User: A threonine sits just ahead of the Cys-Pro-Tyr-Cys motif in this archaeal glutaredoxin. How does an antibody Fv engage it?

Target sequence: MDKQILIELFTSPTCPYCPKAKKIAERIVKELPNALLIERDVTINENAEISRKYGIQGVPTMIINGTYRIVGVPNSEREVINYLKQI

Starting Fv: VH: EVQLVESGGGVVQPGGSLRLSCAVSGFTIDDASMHWVRQAPGKGLDWVSLILGDEGKTYYADSVKGRFTISRDSSKNSLYLQMNSLRTEDTALYYCAKAGYNEENGGWMYLEIWGQGTMVTVSS VL: DIQMTQSPSSLSASVGDRVTITCRASQSVRKVVNWYQQKPGKAPKLLIYVADNLQSGVPSRFSGSGSGTDFTLTISSLQPEDFATYYCQQTFSAPFTFGPGTKVDIK

This is the structural model for those sequences.
Amino acid sequence: MDKQILIELFTSPTCPYCPKAKKIAERIVKELPNALLIERDVTINENAEISRKYGIQGVPTMIINGTYRIVGVPNSEREVINYLKQI
Amino acid sequence: EVQLVESGGGVVQPGGSLRLSCAVSGFTIDDASMHWVRQAPGKGLDWVSLILGDEGKTYYADSVKGRFTISRDSSKNSLYLQMNSLRTEDTALYYCAKAGYNEENGGWMYLEIWGQGTMVTVSS
Amino acid sequence: DIQMTQSPSSLSASVGDRVTITCRASQSVRKVVNWYQQKPGKAPKLLIYVADNLQSGVPSRFSGSGSGTDFTLTISSLQPEDFATYYCQQTFSAPFTFGPGTKVDIK
């Protein structure tokens, strides 16, 4: 039974490491057929409010299913994928 | 040791062009985000332009969009600012600056290291 | 564009005084405000980044605070070398605007 996986990647246009985090997030979603990636630009007011709710202080930050958080660029793409396959 | 040295300033008439250079040492220019900031005589700091590290996306202040172009050359380890259609209000000391970034503090940029500036005077 | 204002525009103070400089953004910039010191004829020098982080090599008498739209730079005990102009800057969203500066003069 495969549950829907929502990956929210919080970024900004001028974030130096956000392009790398985005490429990693895209590869993760490509390997997981029930995963959806949403990029949230924190300089847009709606996304700023969402980031406040999550307590996000910086970019990039990945939030998975509203609970699992990765601050900064993910250290291991495979560890993230393995975690997601088990939930 | 990180150093930034600007050059290419001078006196030019309105409508003219200049190219500023910033020679960097102590790091590879493609790995860093680099800024131009200017200061008119007796005035405050005015942010001009940014080139991001890696992919090199560029950003400009509205007052210079379409007239100024930021670029870099990895073979010369140098940053450039091509300034066209210069106006008297572009008269300023132009600094290049290297951005710092600290992932532990949210990954936001700050202008960590500055050059000493090169003077651009636009007058009739 | 996010406008940055500073208060006061200038002040006179004595060695040993506690000095507080404020900076206000026209909209929220989270904590993404940096502070710079500039002495006449010199390039700016970074003091504080991301509201409250002290740059390496900067004396501990400098501190920063704030979030949202309101930010402060504090010098707990003013020294002779601290007479300078101080600028805030937001780097939350381009263009990365500076405040107009606060000049701190000897009384």

Model: That threonine, T14, lies in a loop and meets heavy-chain L50, L52, Y59 and M109 and light-chain F96. All structures and binding effects here are evaluated in silico, with nothing measured. Numbering is sequential along each chain, and each round is compared with the parent sequence, the best design so far.

User: What does heavy-chain L50G do?

Model: This CDR-H2 leucine rests against the target's T14. With glycine, predicted affinity is much lower, so leucine stays. No reliable binding pose emerges, perhaps because removing the side chain leaves a cavity beside the threonine.

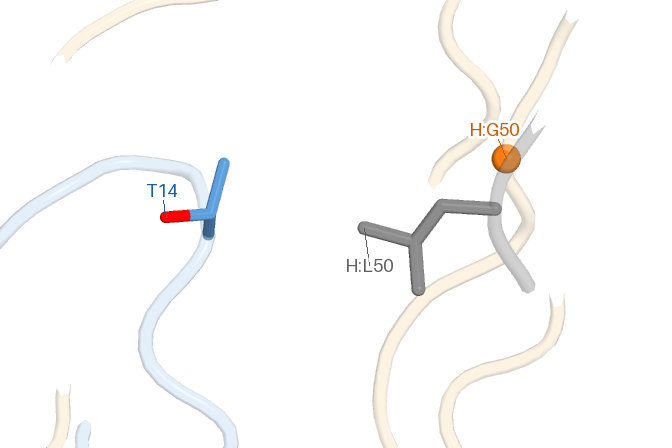
Heavy-chain L50G near T14, with the old side chain gray, the new residue orange and the target blue. In every panel, a dashed line is a polar contact in that particular model; the description keeps to bonds found in a majority of the models.

User: And light-chain R30L?

Model: The CDR-L1 arginine hydrogen-bonds to the target's S51 and the backbone of I56. Predicted affinity increases greatly, and the mutation enters the parent sequence. Leucine gives up those bonds and packs against target Q57. A compact nonpolar group probably costs less to bury here than a flexible, charged one.

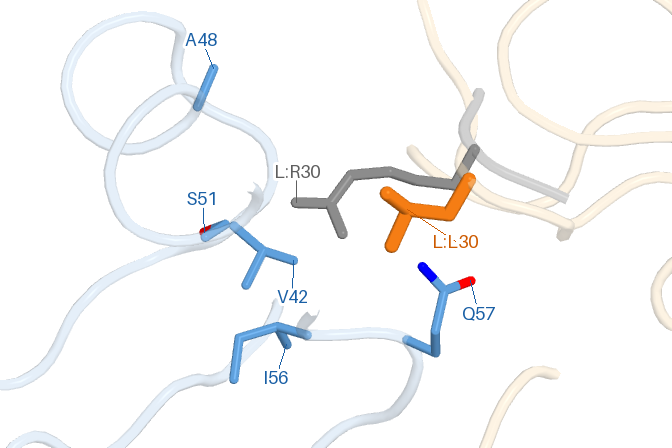
Light-chain R30L with target V42, A48, S51, I56 and Q57.

User: How about heavy-chain D54F?

Model: This CDR-H2 aspartate has no consistent target contact. Predicted affinity is essentially unchanged, and the mutation is not kept. Phenylalanine reaches target P16 and Y17, and heavy-chain E55 meets target P19, but heavy-chain E103 loses its packing on Y17. The gains and loss may cancel.

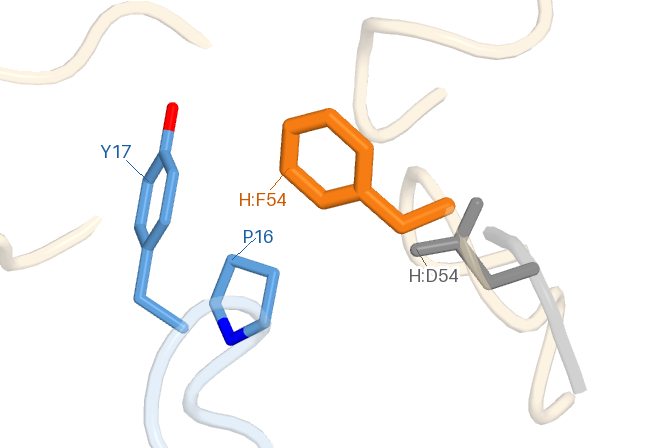
Heavy-chain D54F beside target P16 and Y17.

User: What happens with heavy-chain W108N?

Model: The CDR-H3 tryptophan lies against the target's G58 and V59 and hydrogen-bonds to the Q57 backbone. The mutation is predicted to be severely damaging, so tryptophan remains. The variant has no dependable pose. Asparagine can form hydrogen bonds, but it likely cannot replace the broad ring covering this loop.

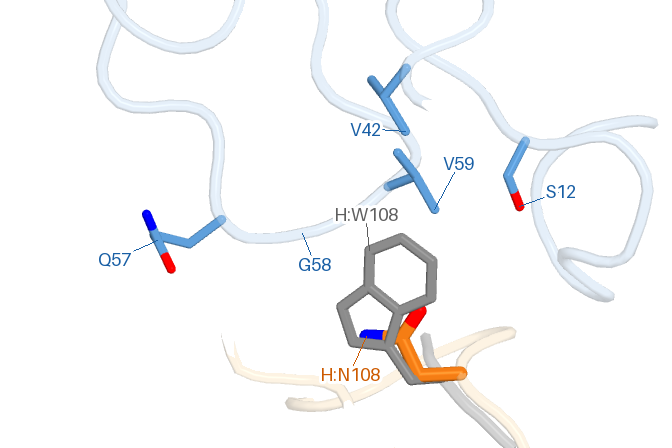
Heavy-chain W108N laid onto the earlier design's pose, with target S12, V42, Q57, G58 and V59.

User: What about heavy-chain L52M?

Model: L52, in CDR-H2, also packs against target T14. The variant is predicted to bind better and becomes the parent sequence. Methionine touches the same threonine, so the contacts offer little explanation, though its unbranched chain may fit more comfortably.

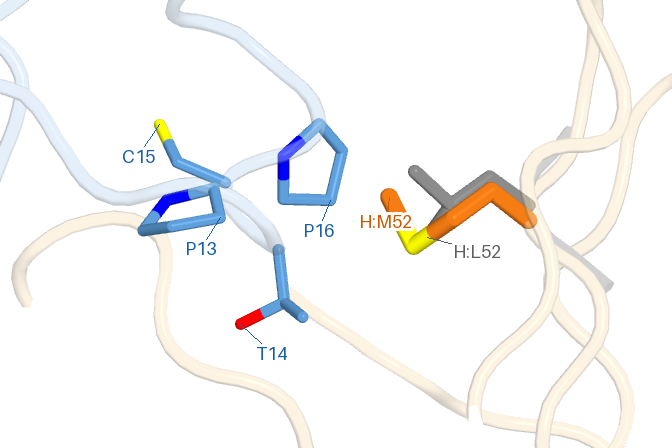
Heavy-chain L52M alongside target P13, T14, C15 and P16.

User: How does light-chain F92H fare?

Model: This CDR-L3 phenylalanine covers the target's V42 and T43. Predicted affinity decreases, and phenylalanine is retained. Histidine holds on to T43 but loses V42, suggesting that a smaller, more polar ring is a poorer partner for the valine.

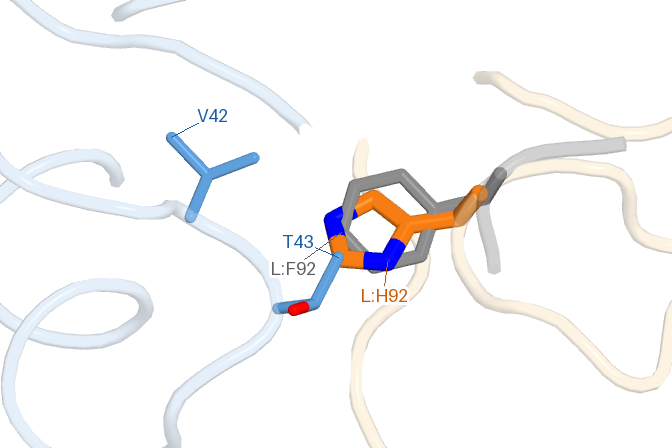
Light-chain F92H next to target V42 and T43.

User: And heavy-chain Y101W?

Model: The CDR-H3 tyrosine sits against target P16 and Y17, within the cysteine motif. The result is a large predicted loss, so the parent sequence stands. Tryptophan keeps Y17 but loses P16, which heavy-chain M109 now touches. Aromatic rings often stack well on proline, but the bulkier indole may be unable to take up tyrosine's position.

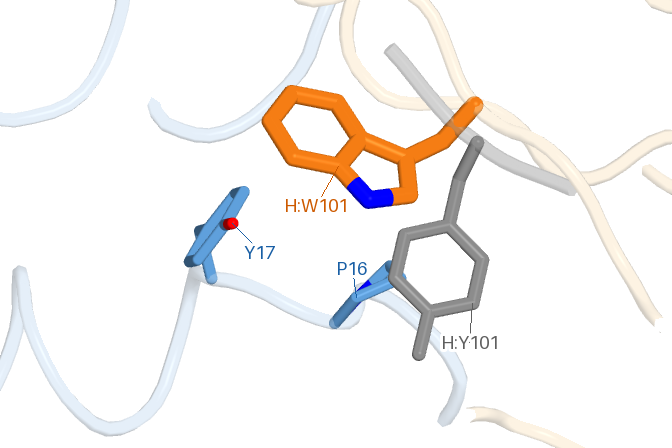
Heavy-chain Y101W with target P16 and Y17.

User: What does heavy-chain G107E change?

Model: This CDR-H3 glycine only grazes target C15, P16, Y17 and V59. The variant is predicted to bind worse and is dropped. Glutamate packs against C15, Y17, V59 and P60 and forms a backbone hydrogen bond with V59. However, heavy-chain G106 loses its own bond to V59, and heavy-chain E103 its bond to the target's V73 backbone. Making room for a side chain probably disturbs the loop.

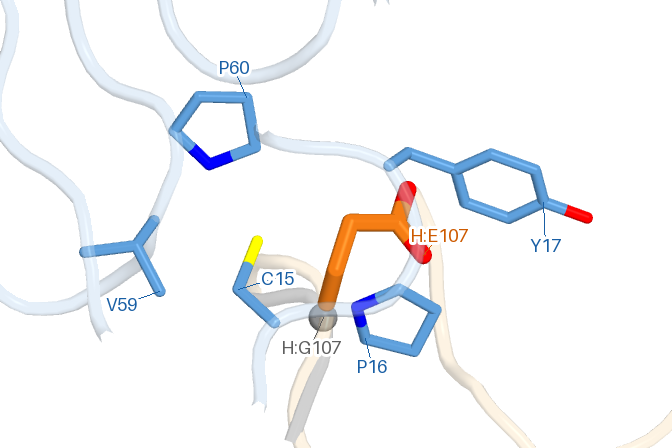
Heavy-chain G107E among target C15, P16, Y17, V59 and P60.

User: How about light-chain K31S?

Model: The CDR-L1 lysine makes only glancing contact with target Q57. This mutation is predicted to be advantageous and is carried forward. Serine is just as peripheral, but heavy-chain Y101 gains a backbone hydrogen bond to target Y17, and heavy-chain M109 packs on target P16. The benefit may be indirect, with a shorter, neutral residue letting the Fv settle differently.

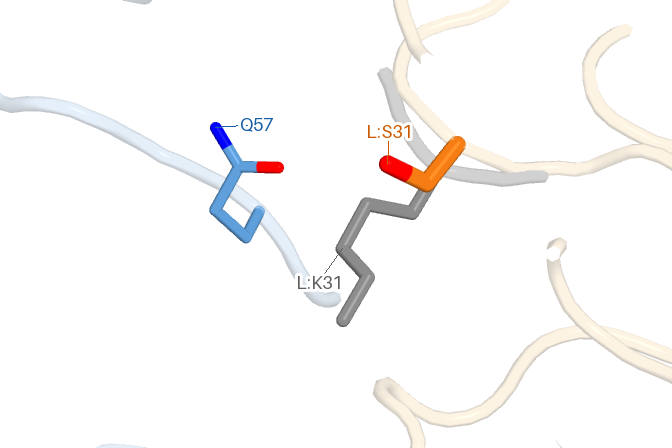
Light-chain K31S near target Q57.

User: What happens with heavy-chain Y101K?

Model: Here the tyrosine packs against target P16 and Y17, and its backbone bonds to Y17. Predicted affinity decreases sharply, and tyrosine stays. Lysine finds no lasting contact, and the pose shifts. Heavy-chain S33 and M52 now meet Y17, and heavy-chain D54 forms a salt bridge with target K20. Meanwhile, heavy-chain L50 and M52 leave target T14, and heavy-chain Y59 loses its bond to the target's P13 backbone. With tryptophan also disfavored, tyrosine's particular shape seems to help seat the interface.

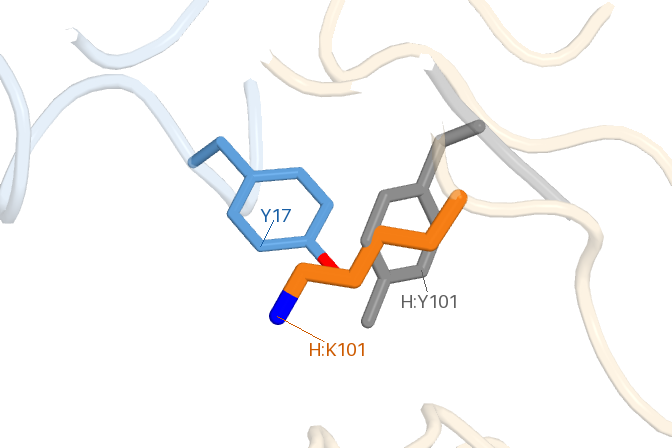
Heavy-chain Y101K near target Y17, with the old binder laid onto the new pose.

User: And heavy-chain L50W?

Model: The leucine still packs on target T14. With tryptophan, the Fv is predicted to bind far worse, so the mutation is discarded. No convincing pose is found. Taken with the glycine result, this suggests a snug space that leucine fills and tryptophan overcrowds.

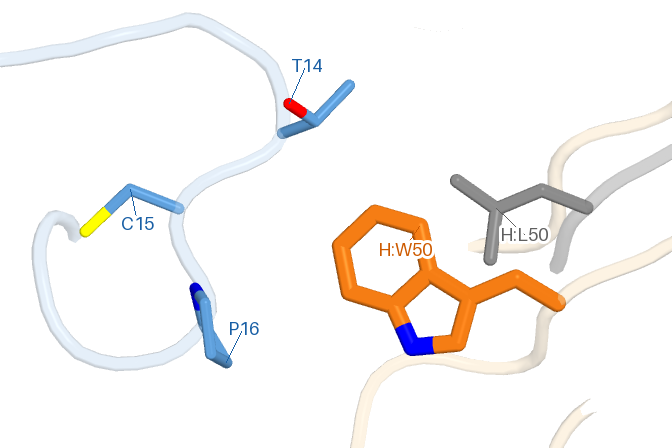
Heavy-chain L50W beside target T14, C15 and P16.

User: What about light-chain F92Y?

Model: Phenylalanine's partners remain target V42 and T43. Predicted affinity is lower, leaving the parent sequence as it is. Tyrosine keeps both and adds a hydrogen bond to the V42 backbone, so the contacts alone don't explain the loss. Like histidine, it brings polarity to a patch where shedding water may cost more than a bond repays.

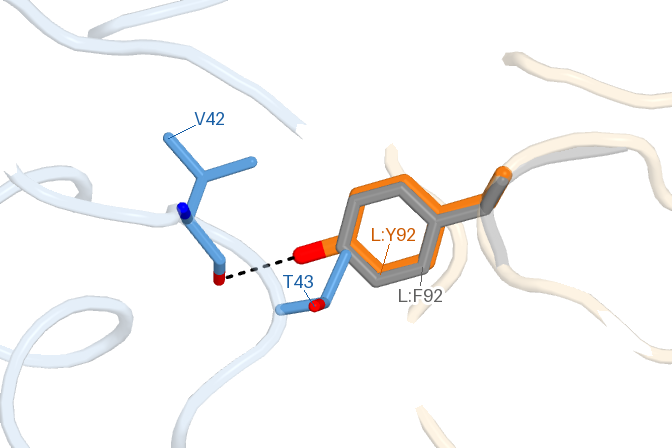
Light-chain F92Y with target V42 and T43.

User: How does light-chain L30E fare?

Model: The leucine introduced earlier leans on target Q57. Glutamate brings a predicted loss, so leucine is kept. The new side chain leaves Q57 and merely brushes target V42 and S51. Both arginine and glutamate trail leucine, which points to a preference for nonpolar packing over either charge.

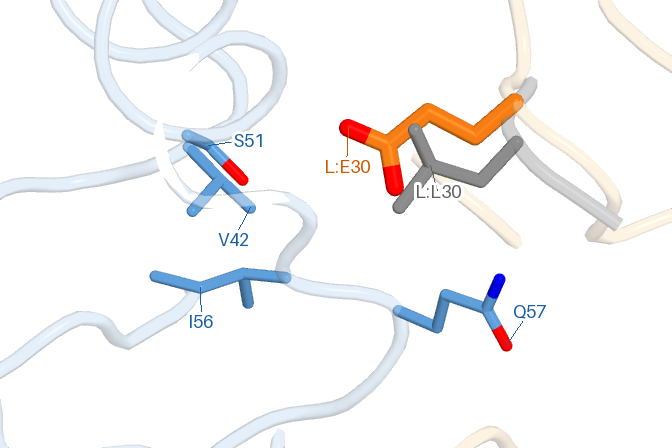
Light-chain L30E among target V42, S51, I56 and Q57.

User: What does heavy-chain G106L do?

Model: This CDR-H3 glycine forms a backbone-to-backbone hydrogen bond with target V59. The mutation is predicted to be damaging and is not adopted. Leucine packs against target G58 and G72, but the V59 bond disappears. Heavy-chain Y101 also loses its bond to target Y17, while heavy-chain E103 and M109 lose their packing on Y17 and target P16, respectively. Glycine likely permits a close approach that leucine obstructs.

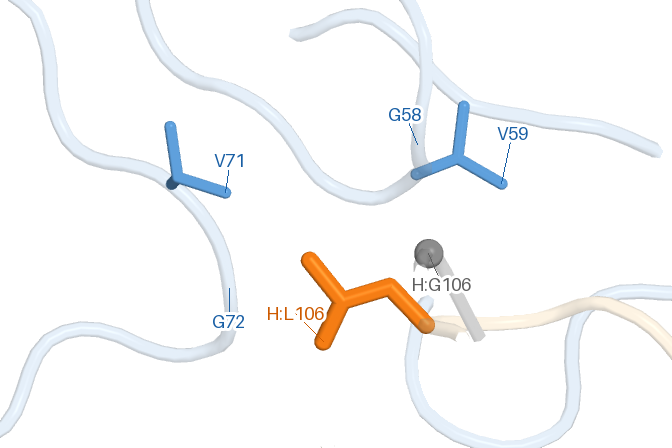
Heavy-chain G106L near target G58, V59, V71 and G72.

User: And heavy-chain G107Y?

Model: The glycine now lightly touches target P16, Y17 and V59. With tyrosine, predicted affinity is lower, and glycine remains. The ring packs on target Y17 and P60, but heavy-chain Y101, E103 and M109 lose the same contacts as in the preceding round. Since glutamate also disrupts its neighbors, added bulk is the likely problem.

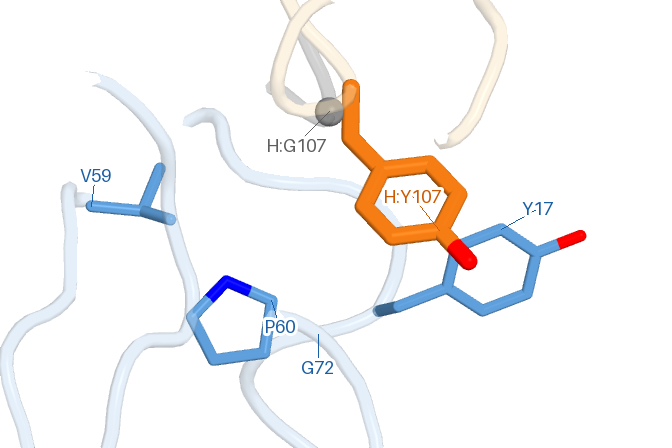
Heavy-chain G107Y with target Y17, V59, P60 and G72.

User: Which design comes out best, and what does this target want?

Model: The best carries heavy-chain L52M with light-chain R30L and K31S. Its predicted affinity is much higher than the starting Fv's, and its interface is modelled with confidence.

Final Fv: VH: EVQLVESGGGVVQPGGSLRLSCAVSGFTIDDASMHWVRQAPGKGLDWVSLIMGDEGKTYYADSVKGRFTISRDSSKNSLYLQMNSLRTEDTALYYCAKAGYNEENGGWMYLEIWGQGTMVTVSS VL: DIQMTQSPSSLSASVGDRVTITCRASQSVLSVVNWYQQKPGKAPKLLIYVADNLQSGVPSRFSGSGSGTDFTLTISSLQPEDFATYYCQQTFSAPFTFGPGTKVDIK

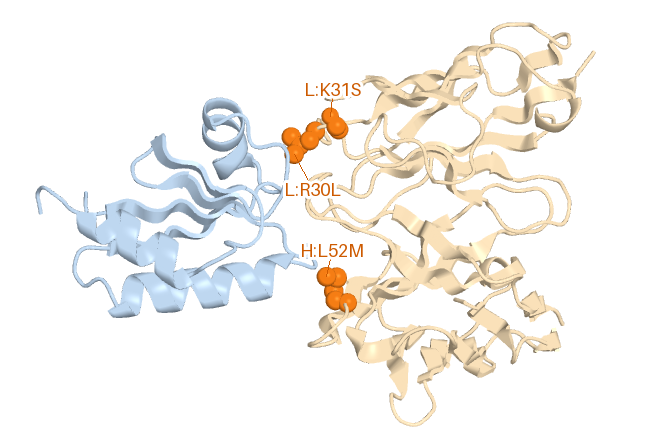
The whole final complex, with the target pale blue, the binder pale orange and side chains that differ from the start as orange spheres.

The predictions favor closely fitted nonpolar side chains around the target's T14, with leucine at heavy-chain 50 and methionine at 52. Heavy-chain Y59 and M109 and light-chain F96 complete that patch, though they are untested.

In CDR-H3, they favor tyrosine at heavy-chain 101 against target P16 and Y17, and tryptophan at 108 across the target's Q57 to V59 loop. Glycines at heavy-chain 106 and 107 appear to let the backbones come close enough to hydrogen-bond.

On the light-chain side, they favor leucine at 30 against target Q57, a small neutral serine at 31, and phenylalanine at 92 over target V42 and T43.

They argue against drastic size changes at heavy-chain 50, replacing the rings at 101 or 108, bulk at 106 or 107, charge at light-chain 30 and polar rings at light-chain 92. An extra contact offers little predicted benefit when it displaces those already holding the interface together.